Researcher: The target is the cystatin fetuin-A-type domain of antihemorrhagic factor cHLP-A from Gloydius brevicauda: RNCPKCPILLPPNDPHVVDSVEYVLNKHNEKLSGHVYEVLEISRGQHKYEPEAFYVEFAIVEVNCTAQEARDGHHQCHPYTAGEDHIAFCRATVFRSHASLEKPKDENFESDCV

The starting antibody Fv, with heavy (HC) and light (LC) chains each numbered sequentially, is: VH: QVQLVQSGAEVKKPGSSVKVSCKASGGIRRFGTIHWVRQAPGQGLEWMGIIVPVFGSAYYNQRFKGRVTITADESTSTAYMELSSLRSEDTAVYYCARLLVWVRIKGLRDVWGQGTLVTVSS VL: DIVMTQTPLSLSVTPGQPASISCRSSQSLLSGYGNTDLHWYLQKPGQSPQLLIYEVSNRASGVPDRFSGSGSGTDFTLKISRVEAEDVGVYYCMQRFQWPLTFGQGTKLEIK

The predicted pose of the binder on its target:
């Protein structure tokens, strides 16, 4: 082992992983009119160092909520499950422009949801 | 109607491998991720790993130390779990599943395959 | 790995009476965001497991309100206010605080 700056695998509930996923999801949902998406499952998170960033992979599902209801976080948002294929898969890199790792408030990110 | 349908029971000798299939009705994409969980007779549940079929990304329980390989074929809507270097303690029912473990999804249910019994007999 | 320890491992209950199952984790399941990644599953005889309670206290879709969950940190409890014949099976707690996901040993519930 001779790569001290190699990406480190993080658990799905790591605060930076969750913050990064939520940040990307919120940006995705801001572009929608009508129903929005919620996180279905976070499947991968990595802490990267050159440049400093969090890489995440996660699945999202369309729910029966407006953007406002989804932002509340405690409303019951039910996924469309009755014969509908409304799942997308996202990967994203959320860069940190500061030395701080506490919040994904940076405006720099790349994402791809298919 | 979403379902995961698994391949049939198998009897294997120690040292061999087994590959269990898990077909996702309506397309594997709608399941998001597929987990594999096993249950030895009369025992509890043991998580083996996860795959994201769209990306082909898999992550494994280190307990299996490279003996498990999880793959997916989106064109056939099928996930696979292969366990190598079988031992008698690998005798178990193997499940594929979509597990709802993320806090914000309410009302969506887990989907589990029916289970595949693998018997490793010396 | 986080060890999940359930008590009792077996429980025999008269119909209509309450039941209580305990789950202890080897470390706190409280995340930095204030949620607790402790979940309960029920495996009925001859069936695959099914989600019962998520994040300590939230019932999964279709789960009767006689099921409730509580607890914090490392100590969690599943309660059934009035046991019915359909509640027979093995109950598991499970954590998703970190990989690998781990389950408790299971608690077998039987009717007297």
């Amino acid at each position: 082992r001779n790569c001290p700056k190699c990406p480190i695998l993080l658990p799905p509930n790591d605060p930076h992983v969750v913050d990064s996923v939520e940040y990307v999801l919120n940006k995705h949902n801001e572009k929608l009119s009508g129903h929005v998406y919620e996180v279905l499952e976070i499947s991968r998170g990595q802490h990267k160092y050159e440049p400093e960033a969090f890489y995440v992979e996660f699945a999202i599902v369309e729910v029966n909520c407006t953007a406002q209801e989804a932002r509340d976080g405690h409303h019951q948002c039910h996924p469309y499950t009755a014969g509908e294929d409304h799942i997308a898969f996202c990967r994203a890199t959320v860069f940190r422009s500061h030395a701080s790792l506490e919040k994904p408030k940076d405006e720099n990110f790349e994402s791809d949801c298919v | 109607q979403v379902q995961l349908v698994q391949s049939g029971a198998e009897v294997k000798k120690p040292g061999s491998s087994v590959k269990v299939s898990c077909k996702a009705s309506g397309g594997i994409r709608r399941f998001g991720t597929i987990h594999w969980v096993r249950q030895a007779p009369g025992q509890g549940l043991e998580w083996m790993g996860i795959i994201v079929p769209v990306f082909g990304s898999a992550y494994y329980n280190q307990r299996f130390k490279g003996r498990v390989t999880i793959t997916a074929d989106e064109s056939t809507s099928t996930a696979y779990m292969e366990l190598s270097s079988l031992r008698s303690e690998d005798t178990a029912v193997y499940y594929c599943a979509r597990l709802l473990v993320w806090v914000r999804i309410k009302g969506l249910r887990d989907v589990w395959g029916q289970g595949t019994l693998v018997t490793v007999s010396s | 790995d986080i060890v999940m320890t359930q008590t009792p491992l077996s429980l025999s209950v008269t119909p209509g009476q309450p039941a209580s199952i305990s789950c202890r984790s080897s470390q706190s399941l409280l995340s930095g965001y204030g949620n607790t990644d402790l979940h309960w599953y029920l495996q009925k005889p001859g069936q695959s497991p099914q989600l019962l309670i998520y994040e300590v206290s939230n019932r999964a879709s279709g789960v009767p309100d006689r099921f409730s969950g509580s607890g914090s940190g490392t100590d969690f409890t599943l309660k059934i206010s009035r046991v019915e014949a359909e509640d027979v099976g093995v109950y598991y707690c499970m954590q998703r605080f970190q990989w690998p996901l781990t389950f408790g040993q299971g608690t077998k519930l039987e009717i007297k």

Modeller: Every structure here, and every gain, loss or tie, is computed rather than measured.

Researcher: What comes of HC L to M at position 108 with LC D to N at position 37?

Modeller: The design ranks worse than the start, which remains the parent sequence. CDR-H3 gets a more flexible hydrophobic residue and CDR-L1 loses a negative charge, but neither antibody is placed reliably on the target, so contacts offer no explanation.

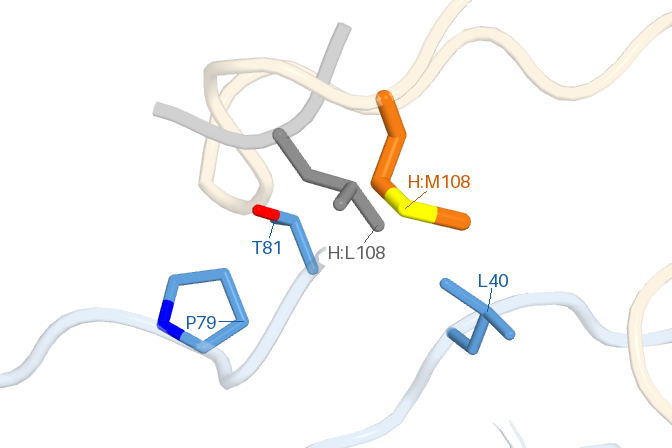
HC L to M at position 108 near target L40, P79 and T81, with the old side chain gray, the new orange and target residues blue. Here and below, any dashes link polar atoms that lie close in one sampled model; a bond that most other predictions lack is treated as absent in the text.

Researcher: And HC T to K at position 33?

Modeller: Predicted affinity is lower. A long, positive side chain replaces a small hydroxyl-bearing one in CDR-H1, with the binding geometry still uncertain.

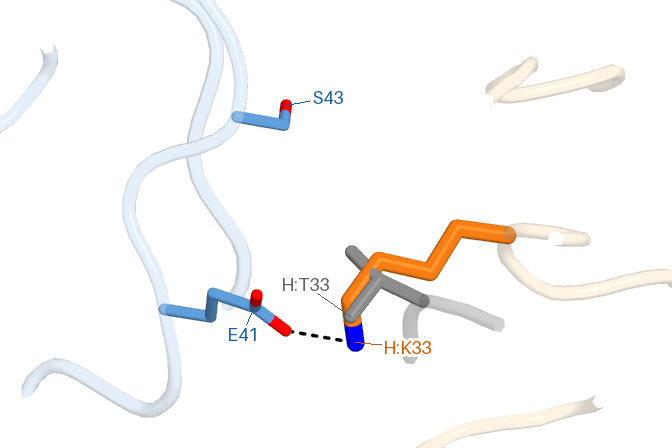
HC T to K at position 33, with target E41 and S43.

Researcher: What about HC W to F at position 102, I to R at 105 and G to I at 107?

Modeller: This ranks lower. CDR-H3 takes on a smaller ring, an extra charge and probably a stiffer backbone, and their effects cannot be separated.

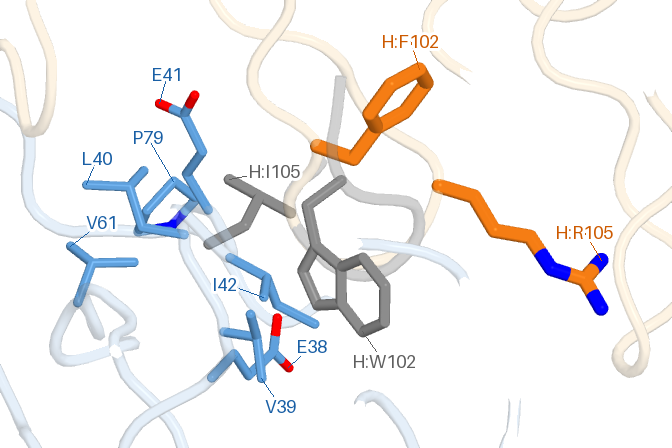
HC W to F at position 102 and I to R at 105, with target E38 to I42.

Researcher: HC K to F at position 106?

Modeller: By the model, it is less likely to bind. CDR-H3 trades a charge for an aromatic ring, with no identifiable partner for either.

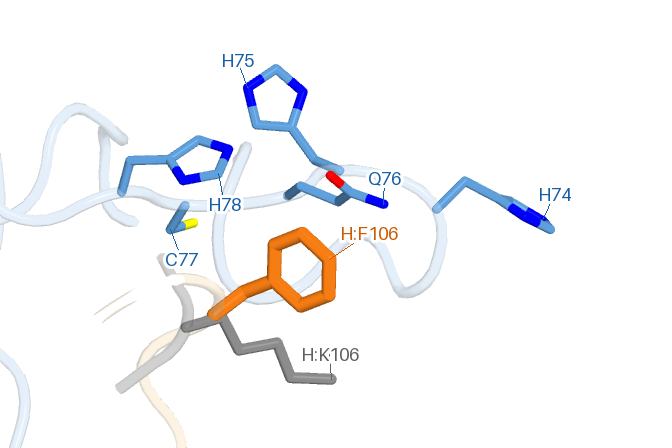
HC K to F at position 106, with target H74 to H78.

Researcher: How do HC F to Y at position 55 and G to T at 107 fare?

Modeller: The pair ranks worse. CDR-H2 and CDR-H3 each gain a hydroxyl, but the complex is too uncertain to suggest a cause.

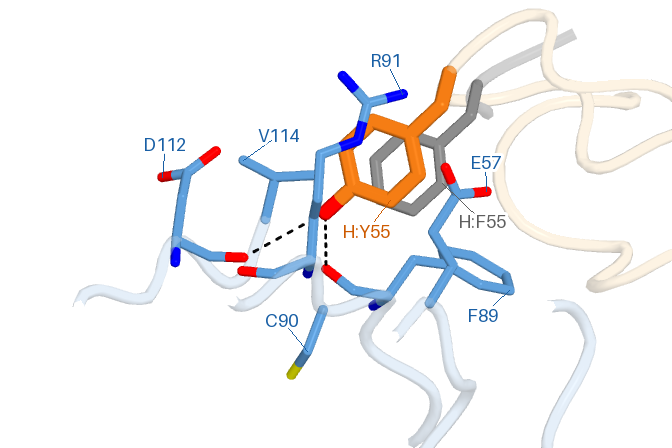
HC F to Y at position 55, with target E57, F89 and R91.

Researcher: And HC R to S at position 30 and H to Y at 35, plus LC F to N at 97?

Modeller: Together they lower predicted affinity. CDR-H1 loses a charge and gains a larger ring, while CDR-L3 loses an aromatic group. Their contacts are unresolved.

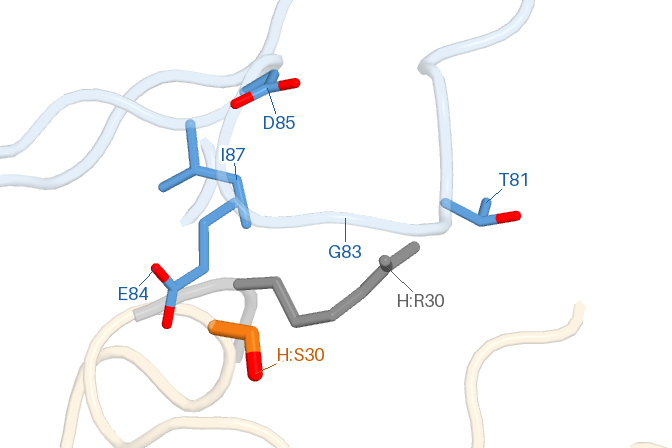
HC R to S at position 30, with target E84, D85 and I87.

Researcher: LC Y to N at position 33?

Modeller: The ranking is about level. This smaller, polar CDR-L1 residue leaves the placement unsettled and is not kept.

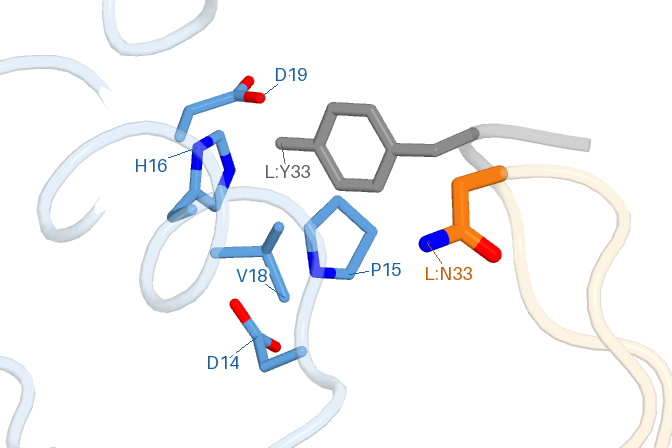
LC Y to N at position 33, with target D14, H16 and V18.

Researcher: HC G to K at position 26?

Modeller: Predicted affinity hardly changes. Added charge in CDR-H1 yields no dependable binding mode, and the start is still the parent sequence.

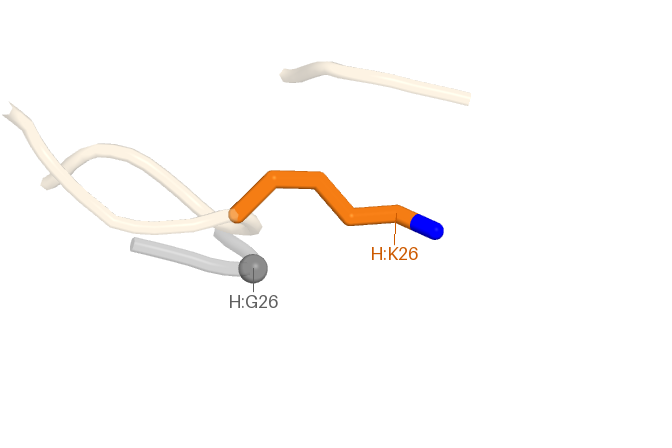
HC G to K at position 26, with the old binder overlaid on the new pose and no target residue close enough to draw.

Researcher: What about HC G to I at position 32, A to S at 58 and I to V at 105?

Modeller: This design ranks far better and becomes the parent sequence. A defined interface now appears. In CDR-H1, HC I32 rests against target strand residues L40 and F89. In CDR-H3, HC V105 meets target L40 and loop residue P79, while HC S58 in CDR-H2 hydrogen-bonds through its backbone to target R44.

Branched hydrocarbon side chains plausibly suit the nonpolar surface of target L40 and F89, which glycine has no side chain to cover. Still, the substitutions arrive together, so none earns the credit alone.

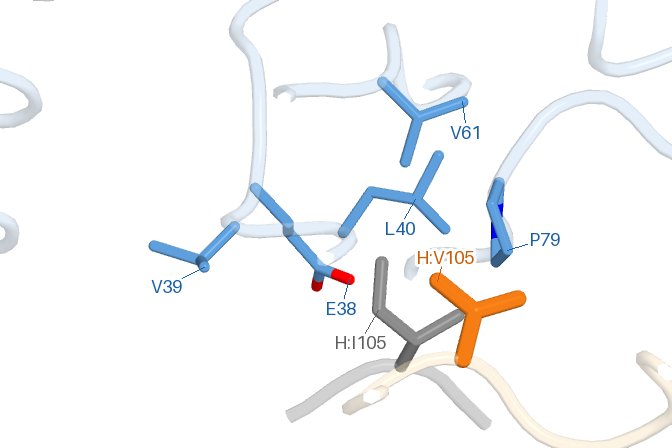
HC I to V at position 105, with target L40, V61 and P79.

Researcher: And HC V to L at position 52 with LC Y to N at position 33?

Modeller: Predicted affinity is higher, and both carry forward. In CDR-H2, HC V52 only grazes target S43 and E57, whereas the longer L52 sits against E57 and F89. HC F55 also gains contact with target V114. LC Y33 touches target helix residue V18, but N33 has no lasting partner.

Fuller packing over the strands may outweigh that loss. The LC substitution's earlier tie comes from a different background, so it does not settle the credit.

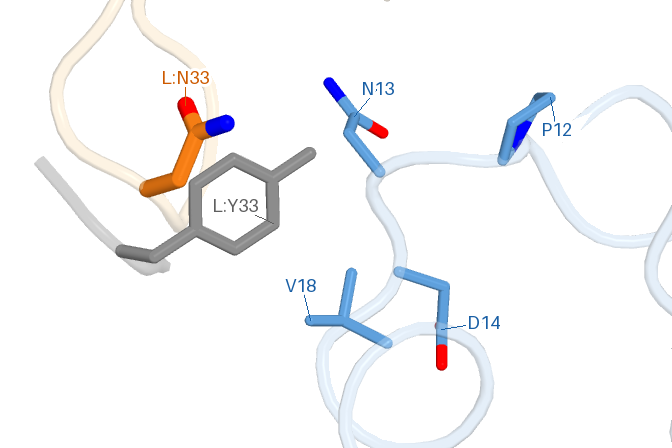
LC Y to N at position 33, with target P12, N13, D14 and V18.

Researcher: HC S to T at position 57 and V to R at 105?

Modeller: The design ranks lower and is set aside. HC R105 forms a salt bridge with target E38, giving up valine's contacts with L40 and P79. The hydrogen bond from HC position 57 moves from target E57 to R91.

The antibody also shifts: HC I28 replaces I32 against target L40, HC R30 takes over R29's bond to the target I87 backbone, and HC R29 leaves target F89. The new charge pair may not repay the disturbed packing.

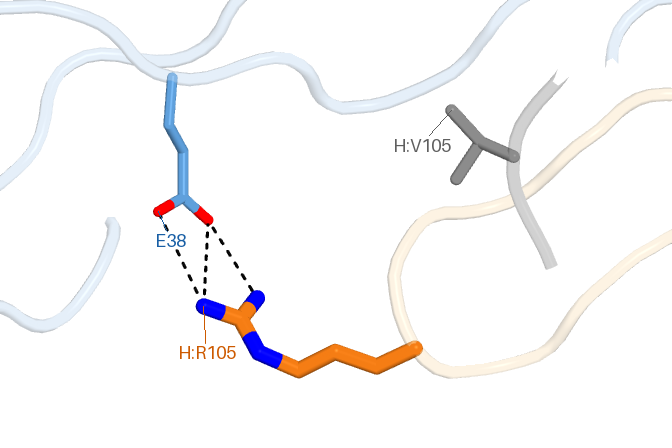
HC V to R at position 105 near target E38, with the old binder overlaid on the new pose.

Researcher: What follows from HC V to I at position 54, F to E at 55 and W to M at 102?

Modeller: Predicted affinity is far lower, so the parent sequence stays. There, HC V54 touches target F89, HC F55 lies across target E57, F89, C90, R91 and V114, and HC W102 covers target P12. The variant has no reliable placement. Removing aromatic surfaces and putting a carboxylate near target E57 could both hurt, though neither is isolated.

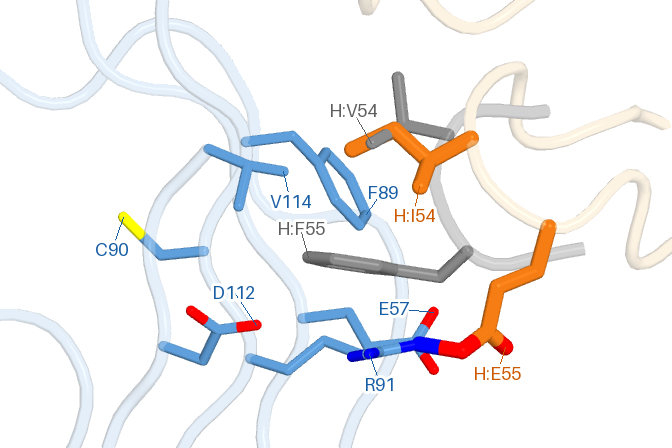
HC F to E at position 55 and V to I at 54, with target E57, F89, R91 and V114.

Researcher: LC R to A at position 96?

Modeller: The model makes this more likely to bind, and it becomes the parent sequence. Neither residue at this CDR-L3 position consistently touches the target. However, LC W99 gains a hydrogen bond to the target L10 backbone, and HC V103 settles against target E41. The effect seems indirect: removing a bulky, charged side chain may let neighbouring loops fit better.

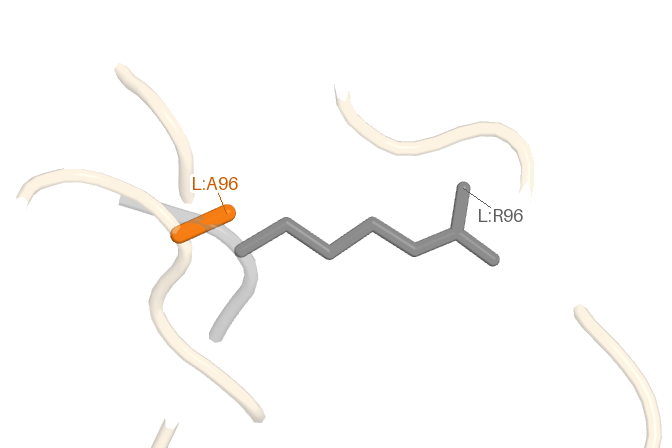
LC R to A at position 96, with no target residue near enough to show.

Researcher: And HC R to G at position 30, T to N at 33 and R to I at 104?

Modeller: It ranks far worse and is dropped. In CDR-H3, HC R104 makes a salt bridge to target helix residue E22, lies against V39 and L40, and pairs backbone to backbone with L40. Isoleucine offers only packing, against target V39 and I42. HC G30 retains the backbone bond to target E84, while HC position 33 switches its hydrogen bond from target E41 to S43.

Among other changes, HC I32 loses target E41, and HC Y59 leaves target L9 for R44. Losing the arginine's polar anchoring is a plausible cause, but the other substitutions may contribute.

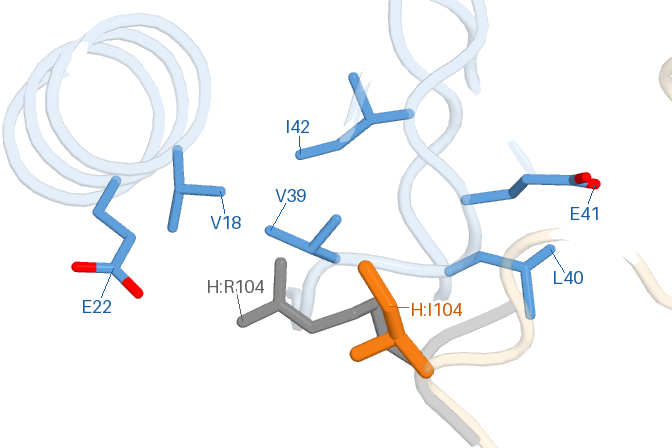
HC R to I at position 104, with target E22, V39, L40 and I42.

Researcher: HC V to N at position 103?

Modeller: It ranks about the same, leaving the parent sequence in place. Valine's packing against target E41 gives way to an asparagine hydrogen bond with the L40 backbone. HC Y59 and Q62 gain bonds to target R44 and R1, respectively, while HC R29, T33 and S58 lose theirs to target V114, E41 and R44. These trades may roughly cancel.

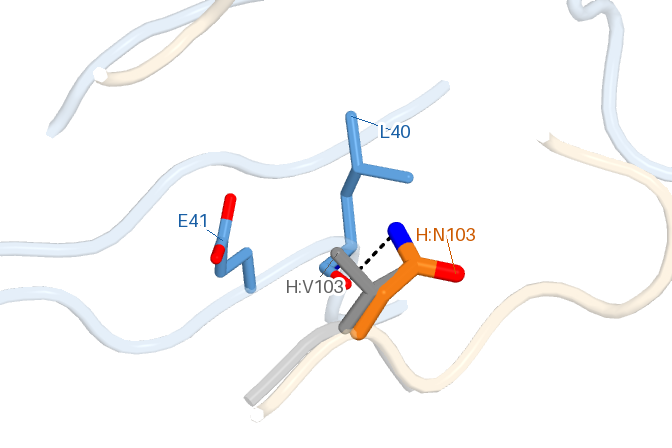
HC V to N at position 103, with target L40 and E41.

Researcher: What about HC I to V at position 32, L to S at 52 and F to Y at 55?

Modeller: Predicted affinity is essentially unchanged, and none is kept. HC V32 holds target L40, E41 and F89 and adds A59. HC S52 gives up leucine's packing and merely brushes target S43. HC Y55 loses target V114 but hydrogen-bonds to the backbone of F89, C90 and R91. Those bonds, and new ones from the CDR-H1 backbone to target E84, may offset the lost packing.

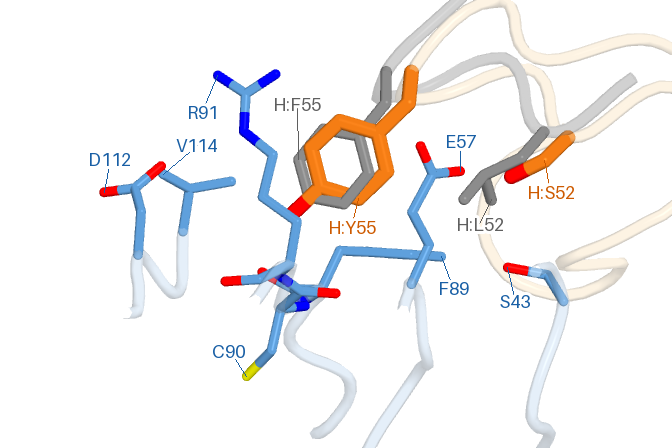
HC F to Y at position 55 and L to S at 52, with target S43, E57 and F89 to R91.

Researcher: Which design is best overall?

Modeller: It carries HC I32, L52, S58 and V105 with LC N33 and A96, and ranks far better than the start: VH: QVQLVQSGAEVKKPGSSVKVSCKASGGIRRFITIHWVRQAPGQGLEWMGIILPVFGSSYYNQRFKGRVTITADESTSTAYMELSSLRSEDTAVYYCARLLVWVRVKGLRDVWGQGTLVTVSS VL: DIVMTQTPLSLSVTPGQPASISCRSSQSLLSGNGNTDLHWYLQKPGQSPQLLIYEVSNRASGVPDRFSGSGSGTDFTLKISRVEAEDVGVYYCMQAFQWPLTFGQGTKLEIK

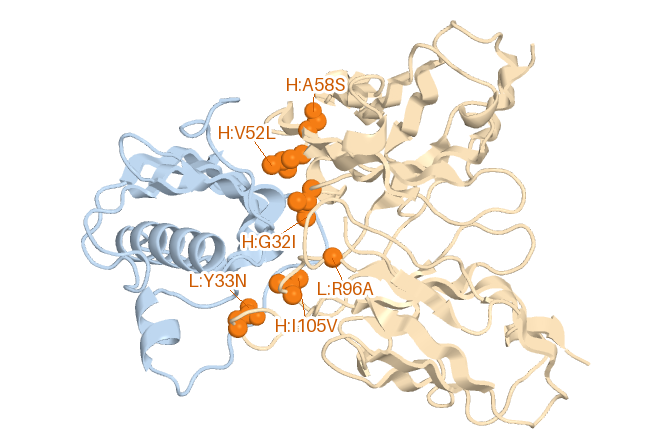
The final complex, with the target pale blue, the binder pale orange and side chains differing from the start as orange spheres.

Researcher: What does this target want from a binder?

Modeller: The predictions favor hydrophobic cover around target L40 and F89: branched side chains at HC 32, 52, 54 and 105, and an aromatic ring at HC 55. Serine at HC 52 is tolerated alongside V32 and Y55. HC W102 and LC W99 cover target P12, and alanine is preferred to arginine at LC 96.

The favored design also pairs the target's acids, with salt bridges from HC R104 to target E22 and HC R98 to target E41, and hydrogen bonds from HC T33 and S57 to target E41 and E57. Although the evidence comes from combined substitutions, the predictions argue against glutamate at HC 55, arginine at HC 105, and trading HC R104 for a purely hydrophobic side chain.